Designing a nanobody against the MPT-synthase sulfurylase of Blastocystis

A site that mixes oily side chains, charged groups and exposed backbone poses an awkward chemical problem. Covering the nonpolar surface is generally favorable, but each polar group buried along with it needs a partner to replace the water it loses. The site considered here, on the MPT-synthase sulfurylase of Blastocystis, was of this kind, and much of it lay in loops. None of the nanobodies was made or assayed, so all structures and outcomes were computed rather than measured.

Target, possibly a single domain of the protein: MPTTISEELLQKMRQYATSFTKDLPPENVIHCEELWKLMSESEEYILLVDTRSDEEINVSRITGAISYSEYLERLDNENFPFVKTICYSTIGGRSCNVVKELIKKGVNAYSLEGGLIEWCNSEHGDLVDSKGNPTHLVHVFNPDYRPLFNSSYVCVY

Starting nanobody: EVQLVESGGGLVQPGGSLRLSCAASGRRYFIYESGWFRQAPGKGRELVASIKNPNGSTYYPDSVEGRFTISRDNAKRMVYLQMNSLRAEDTAVYYCAAALQGYSGDHWNYWGQGTQVTVSS

Structure prediction before any mutation:
């Protein structure tokens, strides 16, 4: 059974993650429970965009995520600013910056609060590789984030 | 996992119409594009219609343009192919297919088992 992270570490992570989103309107921030409901219970099409580097996304991603470069290619060809566009990164820093830019372009964009750290610690936080196969690997971006992932994950950096 | 099941095939006279249905089931998927392919005996599979989920844009090859119409009902997880003015050369096994967001490799990730359409006097 995976070992949960300490409540103290989780609270510190959440305080840090909130510092990235404080400049976003609250309606442009989404949490893991809502994302899960959109993925599992809603028939609404959403775009899930991983704002991390190619090296990071090639280790693992949230099911159905595309890279930011792939998103931009599709946006240029398909003009879908009304589609709910949910951006994430490891802890929410890079995704918040991307969402700020997308909002300026009129995109219906949201940043996932706490990124992969919150996702991987959530009840439904599964990851897949680039072929869609389940995986326990996760690129943590910064070795200091390793303790923030529960013990079921194999952290890479 | 996505599972796709076609229905609505059958025998129809030239000039007639059929409506094919494709039911999707499964979890944790974002279908980016749905399509209908057909395969006549001894031939390769041919895309005959597709629809993109984000904006509803459609594609048809010249061979069926104006006669076939793809549509979807996302709430029912259904994709339809309305085939009008059918001709003998439309005789084939028809497959629905789905392309999922975020997968690498071949564009069309999931396929149904197919439904036979036969256009004959």
């Amino acid at each position: 059974m995976p070992t949960t992270i300490s409540e103290e570490l989780l609270q510190k992570m959440r305080q840090y993650a909130t510092s990235f989103t404080k400049d976003l309107p609250p309606e442009n921030v989404i949490h893991c429970e809502e994302l899960w409901k959109l993925m599992s219970e809603s028939e609404e099409y959403i775009l899930l965009v991983d704002t991390r580097s190619d090296e990071e996304i090639n280790v693992s991603r949230i099911t159905g995520a595309i890279s930011y470069s792939e998103y931009l290619e599709r946006l240029d060809n398909e003009n879908f600013p009304f589609v709910k566009t949910i951006c994430y990164s490891t802890i929410g820093g890079r995704s918040c910056n991307v969402v700020k830019e997308l909002i300026k372009k009129g995109v219906n964009a949201y940043s996932l609060e706490g990124g992969l750290i919150e996702w991987c610690n959530s009840e439904h936080g599964d990851l897949v590789d680039s072929k869609g196969n389940p995986t326990h690997l996760v690129h943590v971006f910064n070795p200091d984030y390793r303790p923030l992932f529960n013990s079921s994950y194999v952290c890479v950096y | 996992e996505v599972q796709l099941v076609e229905s609505g095939g059958g025998l129809v006279q030239p000039g007639g119409s059929l409506r094919l249905s494709c039911a999707a089931s499964g979890r944790r998927y974002f279908i980016y594009e749905s399509g209908w392919f057909r395969q006549a005996p001894g031939k390769g599979r041919e895309l005959v219609a597709s629809i993109k989920n984000p904006n509803g844009s459609t594609y048809y090859p010249d061979s069926v343009e104006g006669r076939f119409t793809i549509s979807r009902d996302n709430a029912k997880r259904m994709v339809y192919l309305q085939m009008n003015s059918l001709r003998a050369e439309d005789t084939a096994v028809y497959y629905c297919a789905a392309a999922l967001q975020g997968y690498s490799g071949d564009h069309w990730n999931y396929w149904g088992q197919g439904t036979q359409v036969t256009v004959s006097s």

Residues were numbered sequentially along each chain, without an antibody numbering scheme. At the start, the binder's CDR1 loop reached target W36, M39, I46, G64, R74 and E78. CDR2 met target Y45, E78 and F80, while CDR3 stretched from target Y45 to the loop around S130. Every variant was made from, and compared with, the best design so far, called the parent.

The first variant changed Y to N at position 32 in CDR1 and Y to E at position 103 in CDR3, and it was a poorer predicted binder. In the parent, binder Y32 had rested against target R74 and E78 and hydrogen-bonded to E78, while binder Y103 had covered target K131 and G132. The variant could not be placed reliably on the target. Losing aromatic surface may have mattered, but neither mutation could be blamed separately.

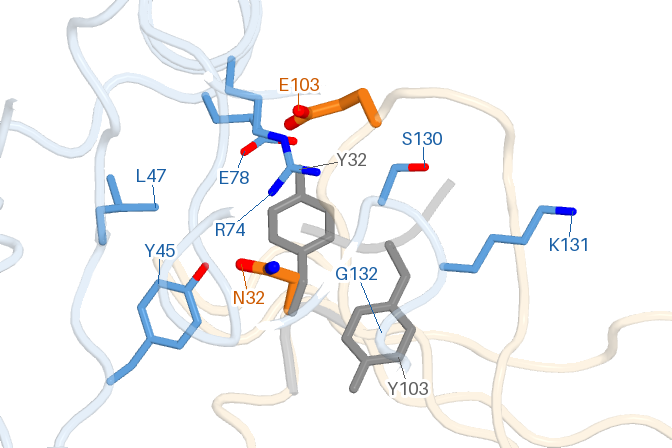
Y to N at position 32 and Y to E at position 103 are laid onto the parent's pose near target R74, E78, K131 and G132, with old side chains gray, new ones orange and target residues blue. Here and below, any dashes link polar atoms that lie close in one sampled model; the text follows the consensus of the predictions, so the two can differ.

Changing Y to D at position 32 was predicted to boost binding. Binder D32 gave up the tyrosine's contacts with target E78, forming instead a salt bridge with target R74 and a hydrogen bond to target Y45. A short carboxylate plausibly suited this spot because it could pair with both a cation and a hydroxyl donor. Elsewhere, binder K52 and N55 lost their polar links to target E78, and binder P54 gained contact with target V83. Binder Q101 moved its hydrogen bonding from the backbone of target G64 to that of I46 and L48. This variant became the parent.

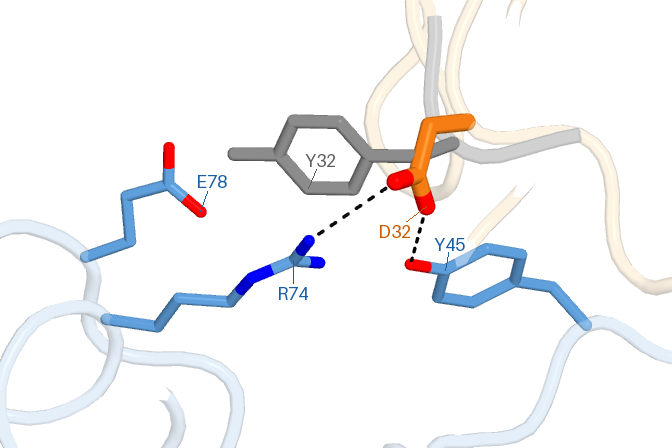
Y to D at position 32 is shown with target Y45, R74 and E78.

With P to M at position 54 in CDR2 and G to W at position 102 in CDR3, predicted binding was much weaker. Binder P54 had nestled against target Y45, F80 and V83, whereas binder G102 had only grazed target R61 and G64 through I66. No trustworthy arrangement of the complex emerged. Both mutations added bulk and changed backbone flexibility, so either could have disturbed the fit.

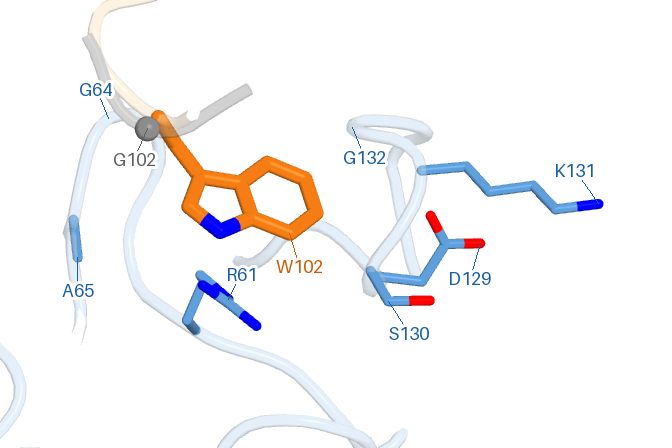
G to W at position 102 is shown near target R61, G64, A65 and S130.

The pairing of F to Y at position 30 with S to I at position 34, both in CDR1, was predicted to stabilize the complex greatly. Binder F30 had lain on the hydrophobic target residues L38, M39 and I46, but Y30 sat against target T63 and G64. Its neighbor, binder Y29, now covered target M39 and I46 and hydrogen-bonded to the backbone of target T63. Binder Q101 lost its contacts with target L47 and L48.

The loop thus appeared to have rearranged, keeping the oily patch covered while adding a polar anchor. Position 34 made no consistent target contact as either serine or isoleucine, although it might have shaped the loop from behind. The gain could be credited only to the pair, and both mutations joined D32 in the new parent.

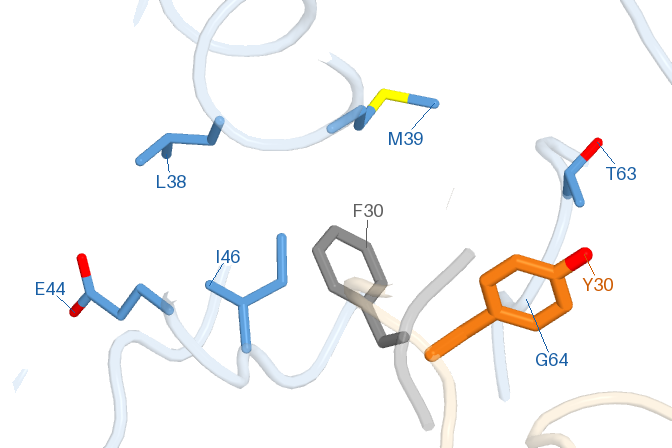
F to Y at position 30 is shown among target L38, M39, I46, T63 and G64.

A variant carrying I to F at position 31 in CDR1 and G to W at position 102 was far less likely to bind, by the model. Binder I31 had only brushed target Y45, and in this parent the backbone of binder G102 had hydrogen-bonded to target R61. The new contacts were too uncertain to read. Glycine allows turns that larger residues resist, which might explain why both variants containing W102 fared badly, but the tryptophan was never examined alone.

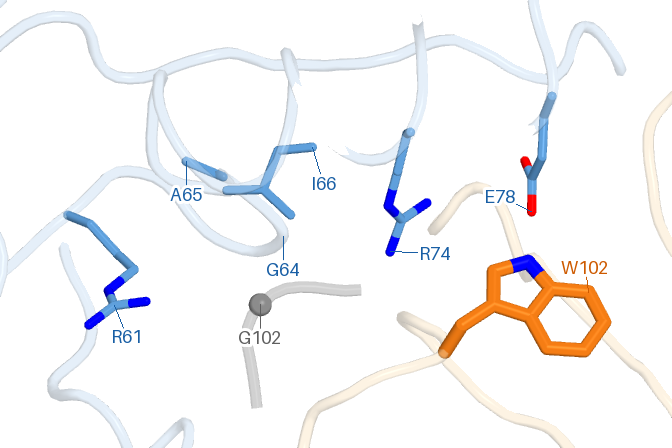
G to W at position 102 is laid onto the parent's pose beside target R61, G64, A65 and I66.

Mutating P to A at position 54 was predicted to diminish binding sharply. The proline ring had fitted against target Y45, F80, F82 and V83. Alanine kept Y45 and F80 but no longer reached F82 or V83, and binder N55 also came away from target F80. A methyl group probably offered too little surface for this largely aromatic cluster, and alanine also lacked proline's restraint on the backbone.

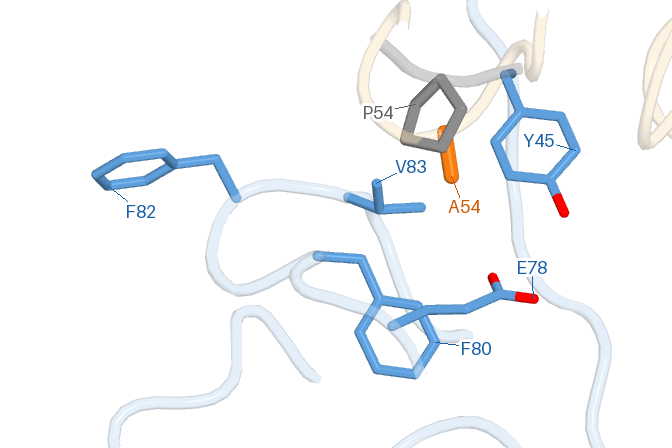
P to A at position 54 is shown with target Y45, F80, F82 and V83.

R to T at position 27, in CDR1, gave a much poorer predicted binder. Binder R27 had leaned on target W36 and M39 while forming a salt bridge with target D126. The variant had no dependable placement, but a short, neutral threonine seemed unlikely to replace either the reach or the charge of arginine.

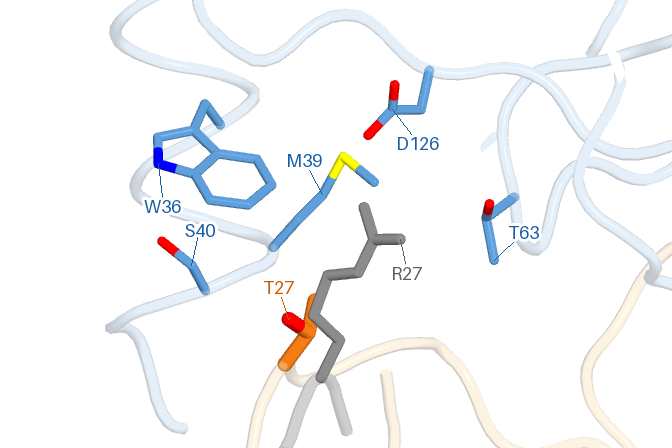
R to T at position 27 is shown near target W36, M39 and D126.

After a change of Y to L at position 29, predicted binding was far weaker. Binder Y29 had covered target M39, I46 and T63 and hydrogen-bonded to the T63 backbone. Where leucine would sit remained unresolved. Since it was nonpolar but had neither a flat ring nor a hydroxyl, the result suggested that hydrophobicity alone was insufficient here.

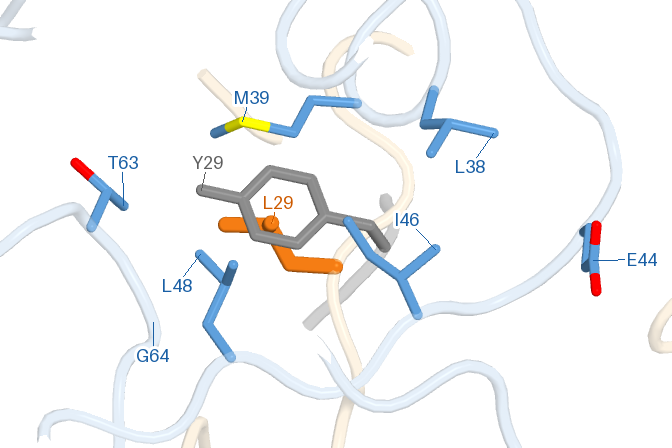
Y to L at position 29 is shown with target M39, I46 and T63.

The mutation of D to I at position 32 was predicted to destabilize the complex. Isoleucine still touched target Y45, but it could make neither the aspartate's hydrogen bond to that residue nor its salt bridge with target R74. Binder Q101 gained contacts with target G64 and I66, while binder N55 lost target F80. Together with the earlier comparison against tyrosine, this suggested that matching charge mattered more at position 32 than nonpolar bulk.

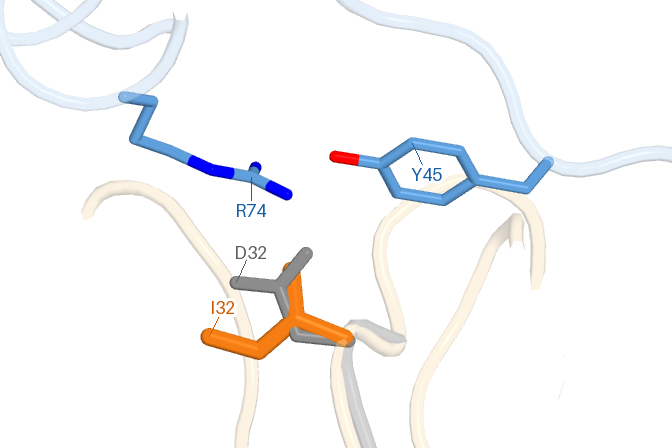
D to I at position 32 is shown beside target Y45 and R74.

Combining P to V at position 54 with Y to S at position 103 made the nanobody much less likely to bind, by the model. Like alanine, valine retained target Y45 and F80 but lost F82 and V83, and binder N55 again left target F80. Serine made no lasting contact where binder Y103 had lain over target K131 and G132. Packing thinned in both CDR2 and CDR3, and the cost could not be divided between them.

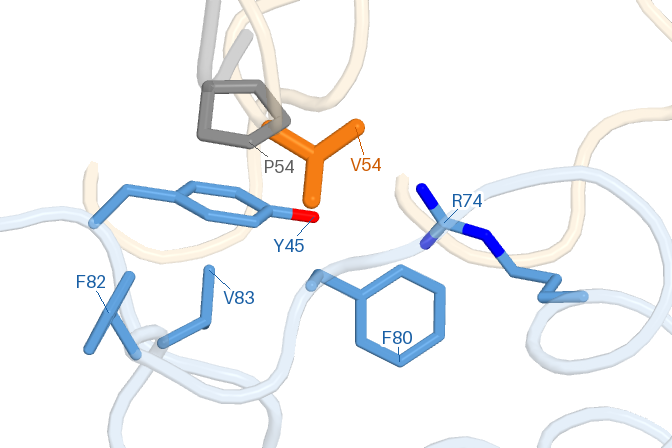
P to V at position 54 is shown among target Y45, F80, F82 and V83.

Y to D at position 29 was predicted to diminish binding severely. The modelled complex did not settle into a credible arrangement. In place of a ring that had covered target M39 and I46, the binder offered a small carboxylate, which is costly to strip of water. The side chain that had suited a position beside target R74 presumably found no comparable partner on this oily patch.

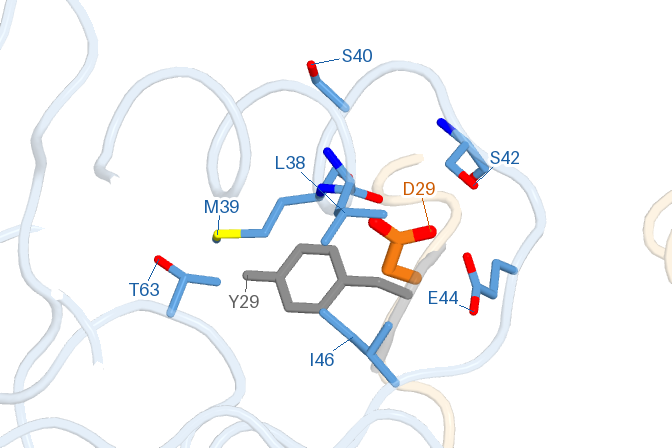
Y to D at position 29 is shown near target L38, M39, I46 and T63.

Another variant joined N to L at position 53 in CDR2 with S to W at position 104 in CDR3, and it was a far poorer predicted binder. Binder N53 had rested on target Y45, and binder S104 had shared a backbone-to-backbone hydrogen bond with target S130. In principle, the new residues could have kept both interactions. With no reliable structure for the variant, the contacts left this loss unexplained.

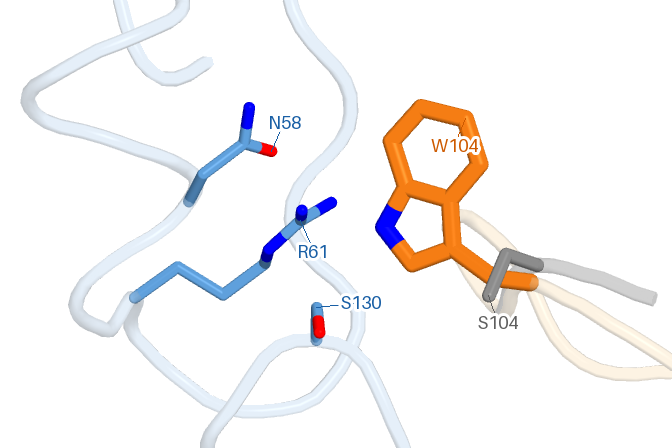
S to W at position 104 is shown with target N58, R61 and S130.

Changing Y to Q at position 30 was predicted to destabilize the complex greatly. Glutamine left the tyrosine's place against target T63 and G64 to lie on target I46 and hydrogen-bond to its backbone. Binder Q101 regained target L47 and L48. However, binder R27 lost target W36 and its salt bridge with target D126, and binder Y29 lost target M39. The new hydrogen bonds apparently did not compensate for unseating the neighboring part of CDR1.

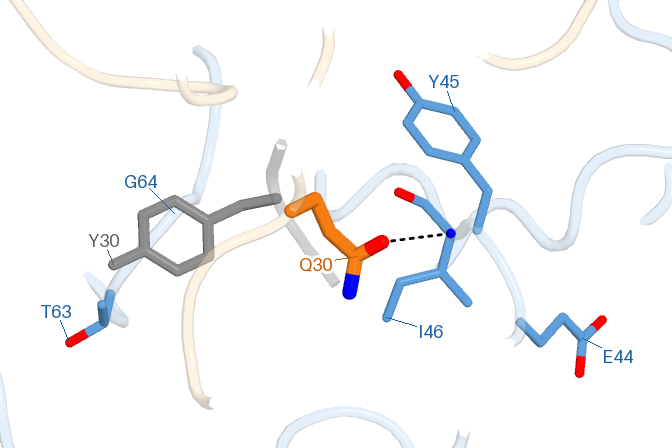
Y to Q at position 30 is shown beside target I46, T63 and G64.

With R to Y at position 28 in CDR1 and S to Q at position 104, predicted binding was weaker. The salt bridge from binder R28 to target E43 gave way to simple packing by tyrosine. Binder Q104 preserved the backbone hydrogen bond with target S130 and added packing there, and the binder's framework residue R77 gained a hydrogen bond to the backbone of target S42. The lost charge pair was a plausible cause, although the mutations were not separated.

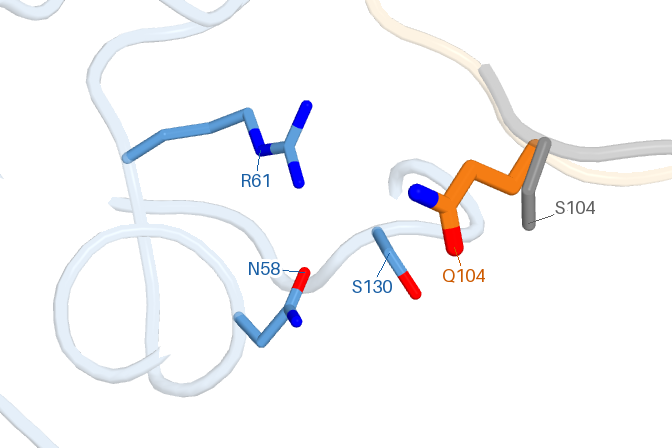
S to Q at position 104 is shown near target N58, R61 and S130.

Y to W at position 29, together with N to D at position 53, left the nanobody far less likely to bind, by the model. Neither new residue could be positioned with confidence. Tryptophan may have been too large for the place of binder Y29 against target M39, I46 and T63, while aspartate introduced a charge where binder N53 had touched target Y45. Either could have been responsible.

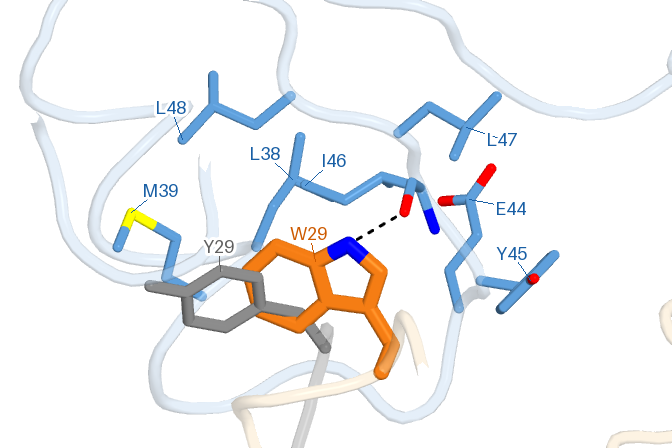
Y to W at position 29 is shown among target L38, M39, I46 and L48.

Y to Q at position 30 was then paired with N to Y at position 53, giving a much poorer predicted binder. Binder Q30 again moved to target I46, binder Q101 regained target L47 and L48, and binder R27 again lost target W36 and D126. Binder Y53 touched target Y45 as asparagine had, while binder P54 lost target V83. Glutamine alone had already produced a large predicted loss, and the added tyrosine did not rescue it.

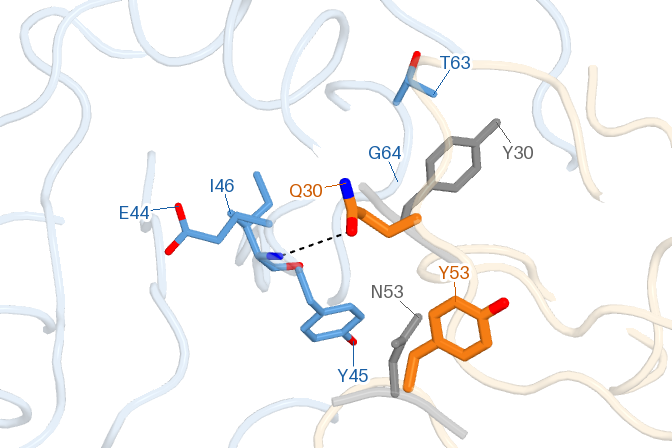
Y to Q at position 30 and N to Y at position 53 are shown with target Y45, I46, T63 and G64.

On its own, P to M at position 54 was predicted to diminish binding greatly. Methionine kept target Y45, F80 and V83 but missed F82, a small change in contacts for so large an effect. This suggested that proline's compact shape or rigid backbone mattered beyond its hydrophobicity. It also showed that the earlier pairing with W102 had been weak evidence against the tryptophan.

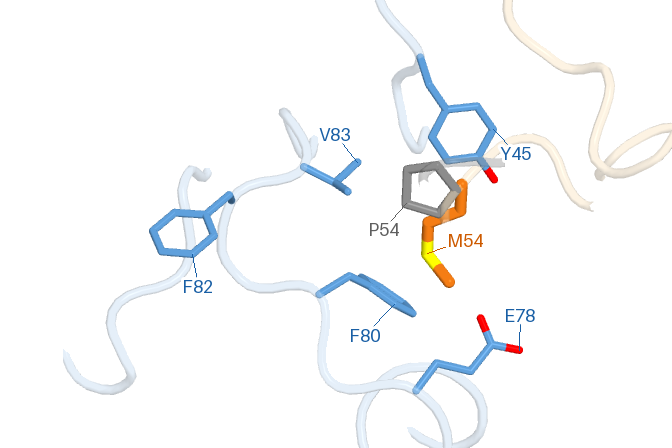
P to M at position 54 is shown beside target Y45, F80, F82 and V83.

For P to T at position 54, predicted binding was much weaker. Threonine stayed against target Y45 and F80 and added a hydrogen bond to target E78, while binder Q101 gained target L47. Yet the proline's contacts with target F82 and V83 disappeared, as did that of binder N55 with target F80. Every replacement at position 54 that could be placed had lost target F82, consistent with a particular fit for the proline ring.

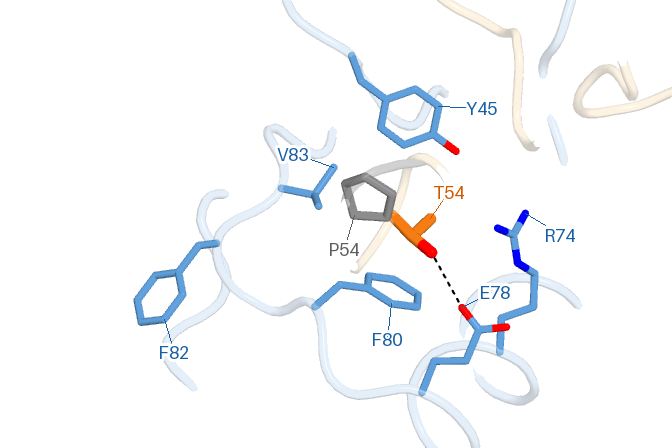
P to T at position 54 is shown with target Y45, E78, F80, F82 and V83.

The best design overall was therefore the parent carrying F to Y at position 30, Y to D at position 32 and S to I at position 34. It was a far better predicted binder than the starting nanobody, although confidence in its modelled interface was only moderate.

Final nanobody: EVQLVESGGGLVQPGGSLRLSCAASGRRYYIDEIGWFRQAPGKGRELVASIKNPNGSTYYPDSVEGRFTISRDNAKRMVYLQMNSLRAEDTAVYYCAAALQGYSGDHWNYWGQGTQVTVSS

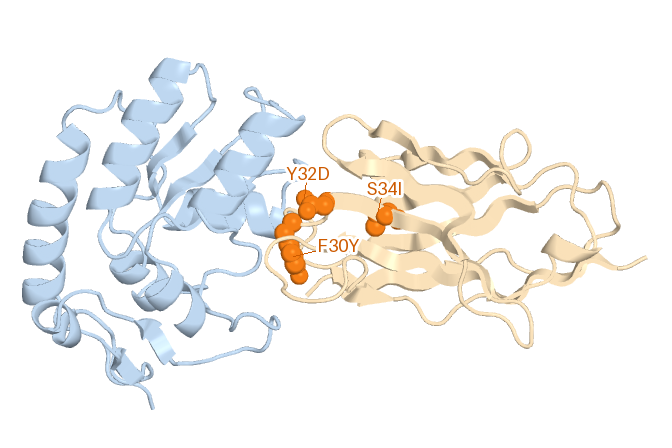
The whole final complex is shown with the target pale blue, the binder pale orange and the side chains at mutated positions 30, 32 and 34 as orange spheres.

The predictions favored a CDR1 that matched each part of the site in kind. Binder Y29 supplied a ring for target M39 and I46 and a hydrogen bond to target T63, with binder Y30 alongside, introduced together with I34. Charged side chains met their opposites: binder D32 with target R74, binder R27 with target D126 and, on less direct evidence, binder R28 with target E43. In CDR2, the predictions favored proline at position 54 against target Y45, F80, F82 and V83. CDR3 contributed hydrogen bonds through Q101, G102 and S104 and aromatic packing through Y103, though none of these binder positions was varied alone.

The predictions disfavored a short, neutral residue at binder position 27, leucine or aspartate at 29, glutamine at 30, uncharged bulk at 32 and every replacement tried at 54. They also weighed against accepting a new hydrogen bond at the expense of the packing and charge pairs around it.